User: The target is a small ubiquitin-related modifier from Arecaceae.

Target sequence: MSVVMAKEDNRRFSERSSRINIKIVSNDGYDSVTVRVKRSVKMKDLMKAYNDRRSVDSNTFEFLLDGHRIQGEQTPDELEMKDGDEIDAMVHGHGGSFLLLYL

Starting minibinder: DDEDDEEYNEELIEEIKYYLDELYELVKDDPDLRKIYLQKKKQFEKKVKEYKTQKDNKDGLEISLQILIQSVIQVIKKVEKIKKKQGGGDE

Advisor: Every structure and binding outcome here is a computed prediction, not a measurement.

User: Is the design with binder Tyr8 to Glu and Lys35 to Glu a stronger binder?

Advisor: No, it is predicted to bind about as well. Binder position 8 only grazes target Arg19 and Arg36 as either residue, and position 35 has no lasting contact. The starting design remains the current lead.

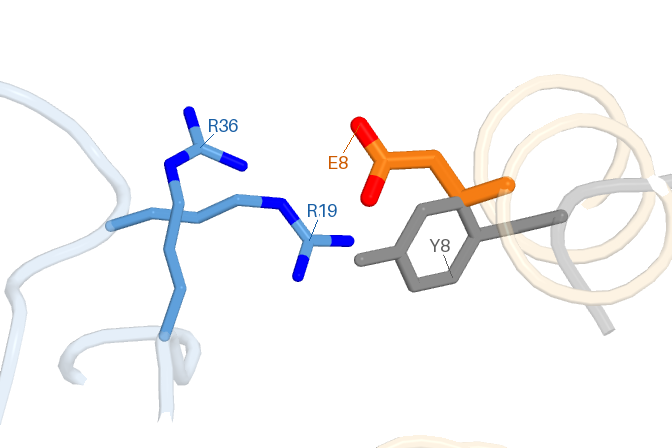
Tyr8 to Glu, with the old side chain gray, the new one orange, and target Arg19 and Arg36 blue. Only one of the repeated predictions is pictured each time, with dashes for its possible hydrogen bonds; a bond that most other predictions lack is treated as absent in the text.

User: Suppose someone makes Lys47 to Tyr and Val75 to Ser. Would that be an upgrade for binding?

Advisor: Yes, a predicted upgrade, and both substitutions enter the current lead. Binder position 47 trades a salt bridge with target Asp52 for a faint touch, while position 75, previously out of contact, brushes target Leu103. Binder Ile67 also loses its packing against target Val33. These contacts do not explain the gain.

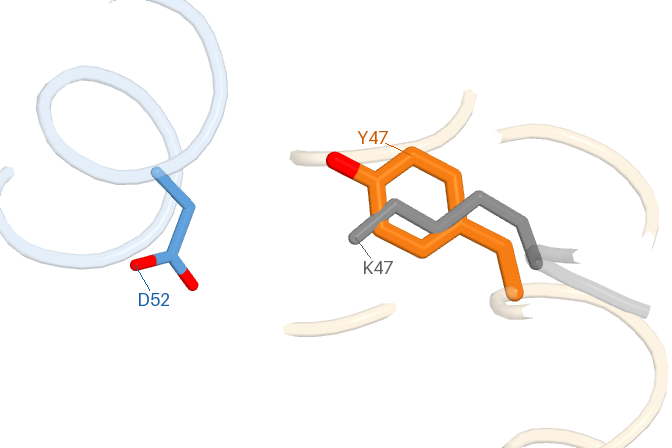
Lys47 to Tyr, beside target Asp52.

User: Should I expect Gln39 to Met and Ser64 to Met to boost binding?

Advisor: No, expect a decline. Binder Gln39 rests against target Val56, whereas Met39 only skims target Leu103. Binder Ser64 lightly touches target Ala49, and Met64 presses against both that residue and target Lys48. Lost packing at 39 or extra bulk at 64 could be responsible.

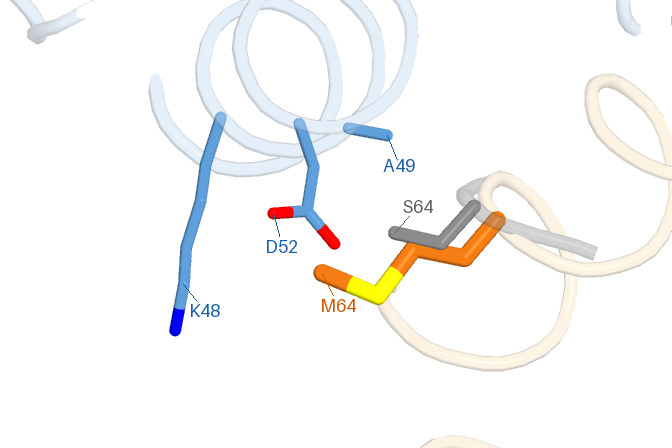
Ser64 to Met, with target Lys48, Ala49 and Asp52.

User: Would Ser71 to Gln and Lys78 to Trp leave the design binding any differently from the current lead?

Advisor: Yes, more weakly in the prediction. Binder Ser71 hydrogen-bonds to target Arg53, while Gln71 just leans against it. Binder Lys78 forms a salt bridge with target Asp31, while Trp78 finds no steady partner. Either lost polar interaction could account for the drop.

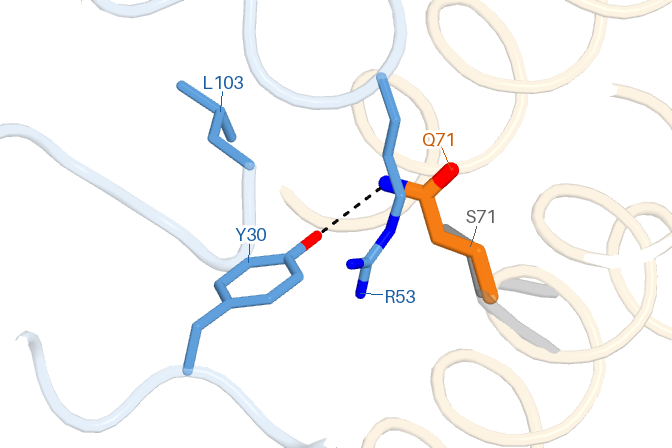
Ser71 to Gln, with target Tyr30, Arg53 and Leu103.

User: Is the Ser71 to Met design a stronger or weaker binder than the current lead?

Advisor: Neither, it is modelled about on par and is not kept. The hydrogen bond to target Arg53 gives way to glancing contact with target Tyr30 and Arg53. The binder shifts, and its Ile63 stops packing against target Asp45. That hydrogen bond seems dispensable, which casts suspicion on Trp78 in the previous design without clearing Gln71.

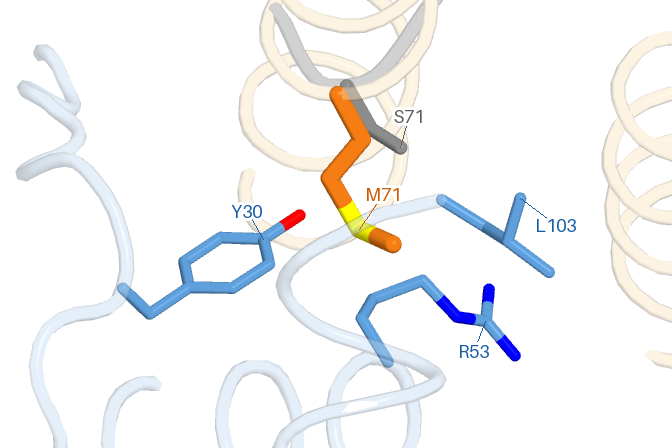
Ser71 to Met, with target Tyr30, Arg53 and Leu103.

User: Is the design with Asp59 to Asn and Gln70 to Met a stronger binder?

Advisor: No, it is predicted to be far weaker. Binder Asp59 lies against target Lys38 and Val41 and forms a salt bridge with the lysine; neutral Asn59 keeps only the valine contact. Binder Gln70 packs against target Val33 and hydrogen-bonds to the backbone of target Thr34; Met70, lacking the amide, merely brushes both. Binder Gln74 and Lys78 also lose their hold on the target's Asp31 and Ser32 loop. Polar anchors along the binder's third helix seem to fail together, though each substitution's share is unknown.

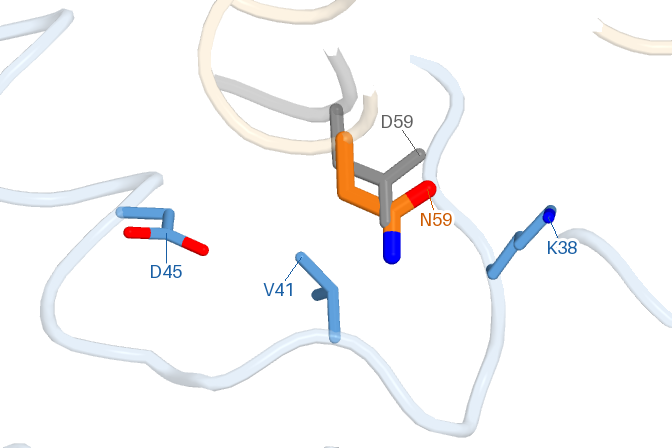
Asp59 to Asn, with target Lys38, Val41 and Asp45.

User: Suppose someone makes Gln66 to Leu and Lys78 to Ile. Would that be an upgrade?

Advisor: No, the prediction is more of a wash, so neither is kept. Binder Leu66 still meets target Val35 but lacks glutamine's packing and backbone hydrogen bond with target Arg36. Binder Ile78 gives up the salt bridge to target Asp31 and grazes target Tyr102. The binder resettles: its Tyr47 gains a hydrogen bond to target Asp52, and packing is redistributed along its third helix. The new contacts may offset the losses.

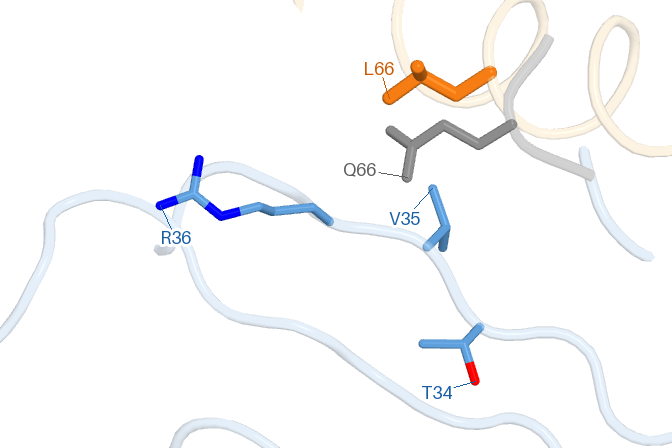
Gln66 to Leu, with target Thr34, Val35 and Arg36.

User: Should I expect Asp59 to Asn and Ile67 to Phe to boost binding?

Advisor: No, a decline is expected. Binder Asn59 again lacks the salt bridge to target Lys38. Binder Phe67 keeps isoleucine's contacts with target Val35, Ala49, Tyr50 and Arg53 and adds target Val33, but the binder moves, and its Gln70, Ser71 and Gln74 all lose contacts. The missing charge, the larger ring or both may be at fault.

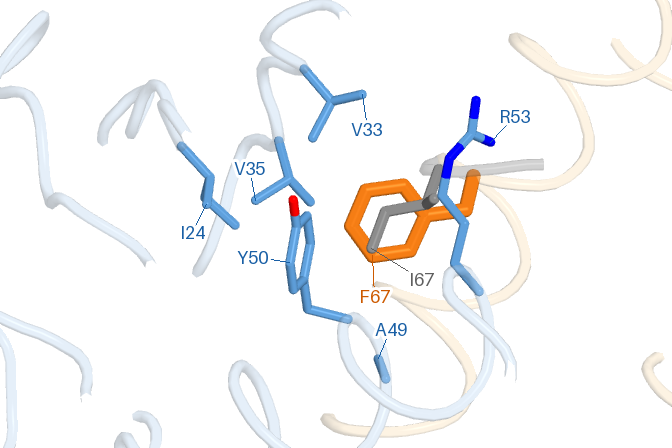
Ile67 to Phe, with target Ile24, Val33, Val35, Ala49, Tyr50 and Arg53.

User: Would Leu33 to Thr and Asp59 to Leu make the design bind any differently?

Advisor: Yes, it is computed to bind more weakly. Binder position 33 has no stable target contact either way. Binder Leu59 preserves the packing against target Lys38 and Val41 but cannot form the salt bridge. Both Asn and Leu here accompany a decline, suggesting that the negative charge matters, although neither appears alone.

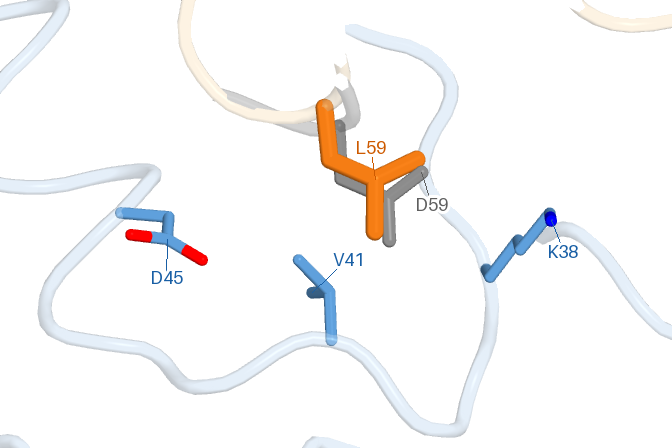
Asp59 to Leu, with target Lys38, Val41 and Asp45.

User: Is the Ile36 to Ala design stronger or weaker than the current lead?

Advisor: Stronger, by prediction, and it becomes the current lead. Binder position 36 sits in the second helix and contacts target Leu103 as either residue, while binder Lys78 gains packing against target Tyr102. The smaller side chain may let the target's C-terminal end settle more comfortably against the binder.

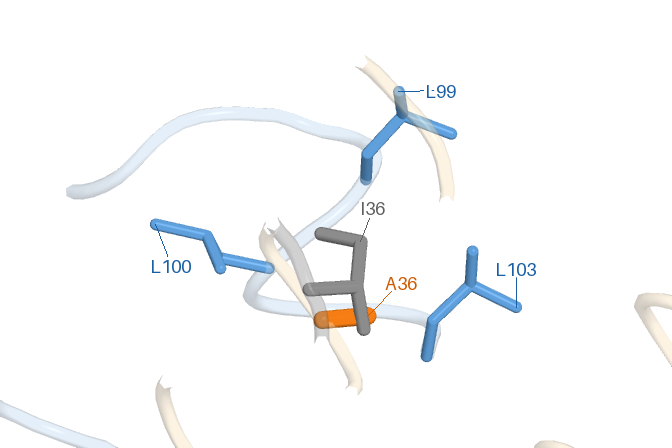
Ile36 to Ala, with target Leu99, Leu100 and Leu103.

User: Is the design with Gln43 to Leu and Glu62 to Tyr a stronger binder?

Advisor: Yes, it is predicted to be stronger, and both substitutions join the current lead. Binder position 43 exchanges a hydrogen bond to the backbone of target Asp52 for packing against that residue, which also gains a salt bridge from binder Lys46 and a hydrogen bond from binder Tyr47. Binder position 62 loses its salt bridge with target Arg19 and only skims target Arg36. Elsewhere, binder Asp1 gains a hydrogen bond to target Ser18, and binder Asp59 slips off target Val41. The network around target Asp52 plausibly outweighs the losses, but neither substitution can be credited alone.

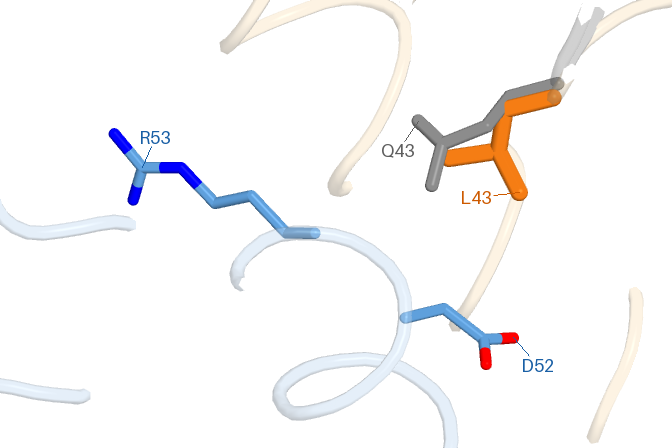
Gln43 to Leu, with target Asp52 and Arg53.

User: Suppose someone makes Lys40 to Asp and Gln74 to Asn. Is that an upgrade?

Advisor: No, it is computed to be a wash, and the current lead stands. Binder position 40 swaps a hydrogen bond to the backbone of target Leu103 for a salt bridge with target Arg53. Binder Gln74 rests on target Asp31 and bonds to the backbone of target Ser32, while the shorter Asn74 hardly reaches the aspartate. Binder Asp1 and Lys78 lose hydrogen bonds too. The new charge pair may compensate.

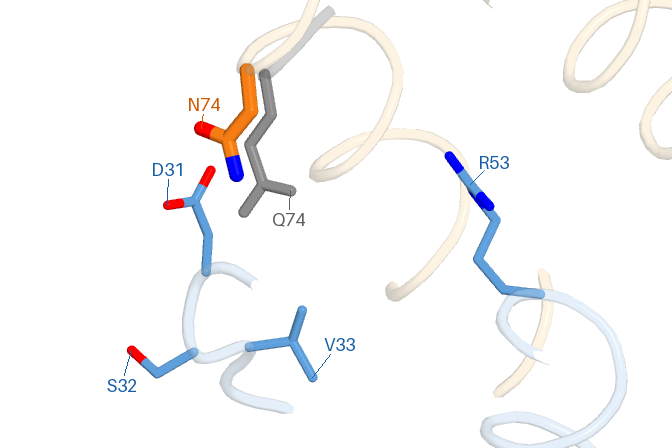
Gln74 to Asn, with target Asp31, Ser32, Val33 and Arg53.

User: Should I expect a boost from Glu7 to Ala and Tyr18 to Lys?

Advisor: No, expect no change. Both positions lie in the binder's first helix and have no persistent target contact before or after, which probably explains the indifference. Neither substitution is carried forward.

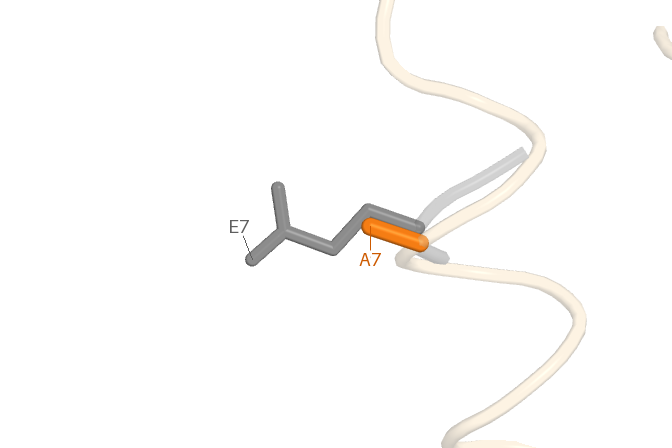
Glu7 to Ala, with no target residue near enough to draw.

User: Would Tyr62 to Asn and Ile63 to Leu leave the design binding any differently?

Advisor: Yes, more weakly, as modelled. Binder position 62 just brushes target Arg36 either way. Binder Ile63 nestles between a target strand and helix, against Val35, Val37, Asp45, Leu46 and Ala49. Leucine branches farther from the backbone and loses target Val35 and Ala49. Binder Gln70 gains packing against target Thr34, and binder Asp1 loses its bond to target Ser18. A poorer fit at 63 is the likeliest cause, though it is not isolated.

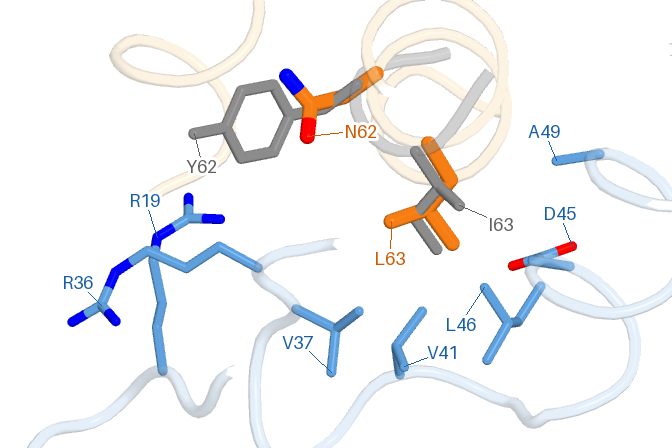
Ile63 to Leu and Tyr62 to Asn, with target residues including Arg36, Val37, Asp45, Leu46 and Ala49.

User: Is the design with Arg34 to Lys and Tyr62 to Ser stronger or weaker than the current lead?

Advisor: Neither, its predicted binding is about level, so it is set aside. Binder position 34 stays out of steady contact, position 62 loses its faint touch on target Arg36, and binder Asp1 lets go of target Ser18. The tyrosine ring appears unnecessary, which points toward Leu43 for the earlier gain and Leu63 for the preceding loss.

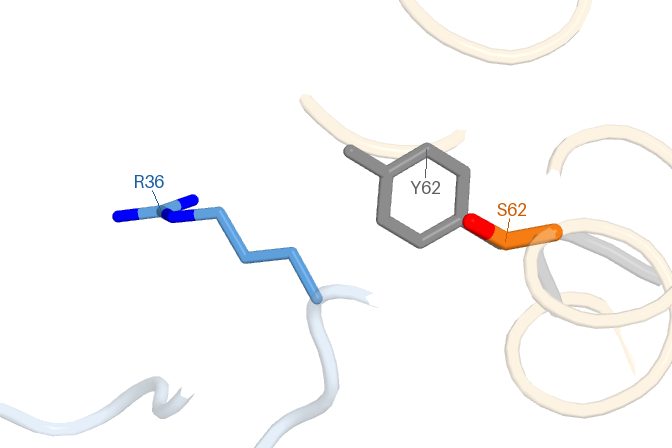
Tyr62 to Ser, beside target Arg36.

User: Is the design with Asp2 to Trp and Ile82 to Leu a stronger binder?

Advisor: No, it is expected to bind about as well, and the current lead stays. Binder position 2 has no regular partner as either residue, and position 82 loses only a marginal contact with target Tyr102. The bond from binder Asp1 to target Ser18 again disappears without evident cost.

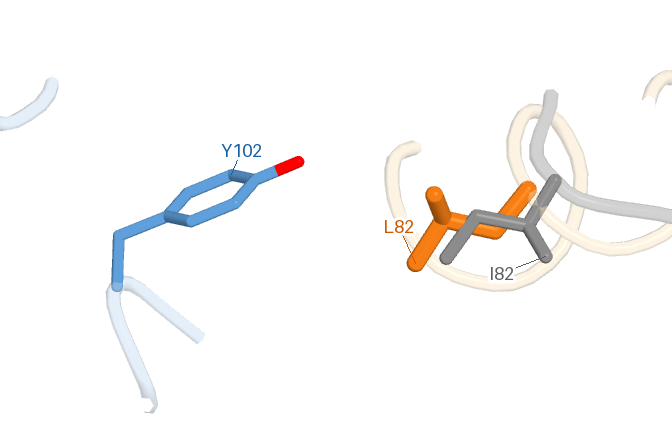
Ile82 to Leu, beside target Tyr102.

User: Suppose someone makes Asp1 to Glu and Ser64 to Met. Would that be an upgrade?

Advisor: No, a predicted downgrade. Binder Asp1 hydrogen-bonds to target Ser18 and, through its own backbone, to target Arg19; Glu1 holds neither. Binder position 64 goes from grazing target Ala49 to packing against it. Both designs carrying Met64 fare worse, so bulk beside binder Ile63 may be unwelcome, although each includes another substitution.

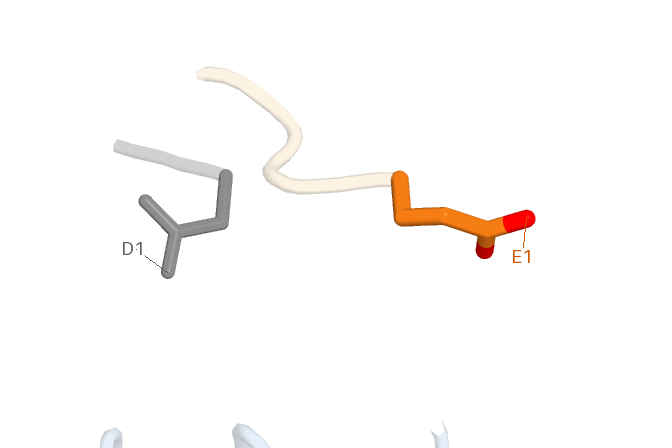
Asp1 to Glu, with the old binder laid onto the new pose and no target residue near enough to draw.

User: Should I expect Ser71 to Trp to boost binding?

Advisor: No, expect no change, and it is not kept. In the current lead, binder Ser71 only brushes target Arg53. Trp71 packs against target Arg53 and Leu103 and hydrogen-bonds to the latter's backbone, while binder Asp1 loses target Ser18. The added contacts bring no computed benefit, for no obvious reason.

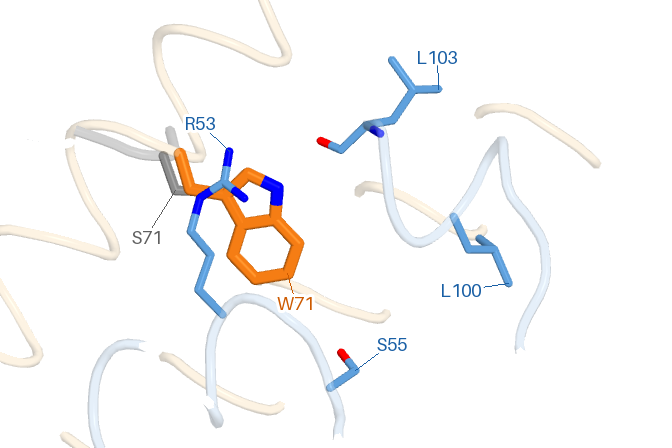
Ser71 to Trp, with target Arg53, Ser55, Leu100 and Leu103.

User: Which design is best overall?

Advisor: The current lead, which carries Ile36 to Ala, Gln43 to Leu, Lys47 to Tyr, Glu62 to Tyr and Val75 to Ser. It is predicted to bind far better than the starting design, with a confidently modelled interface.

Its sequence: DDEDDEEYNEELIEEIKYYLDELYELVKDDPDLRKAYLQKKKLFEKYVKEYKTQKDNKDGLYISLQILIQSVIQSIKKVEKIKKKQGGGDE

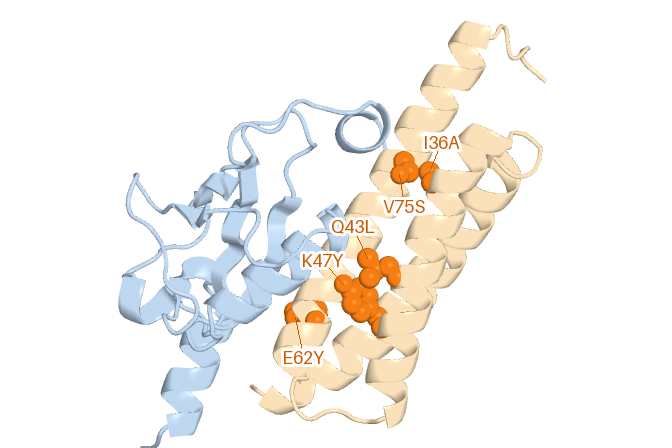
The whole final complex, with the target pale blue, the binder pale orange and side chains that differ from the start as orange spheres.

User: What does this target want from a binder?

Advisor: The predictions favor a helix laid between the target's Val33 to Val37 strand and its Asp45 to Arg53 helix. Binder Ile63 and Ile67 supply the hydrophobic center, where shape seems to matter. Around them, the predictions favor a negative charge at binder position 59 facing target Lys38, and binder glutamines at 66, 70 and 74, whose amides reach the target backbone. Binder Lys78 pairs with target Asp31 and rests on the target's C-terminal end. Positions 66, 74 and 78 can change without net loss in designs that gain other contacts.

On the binder's second helix, the favored arrangement is a small Ala36 against target Leu103, with nonpolar Leu43, positive Lys46 and hydrogen-bonding Tyr47 around target Asp52. Binder position 62 tolerates Ser, and 71 tolerates Met or Trp, without improvement.

Most substitutions come in pairs, so the cautions are inferences: the predictions favor leaving the charge on binder Asp59 and the amide on Gln70, and avoiding Leu at 63, Met at 64 and Phe at 67.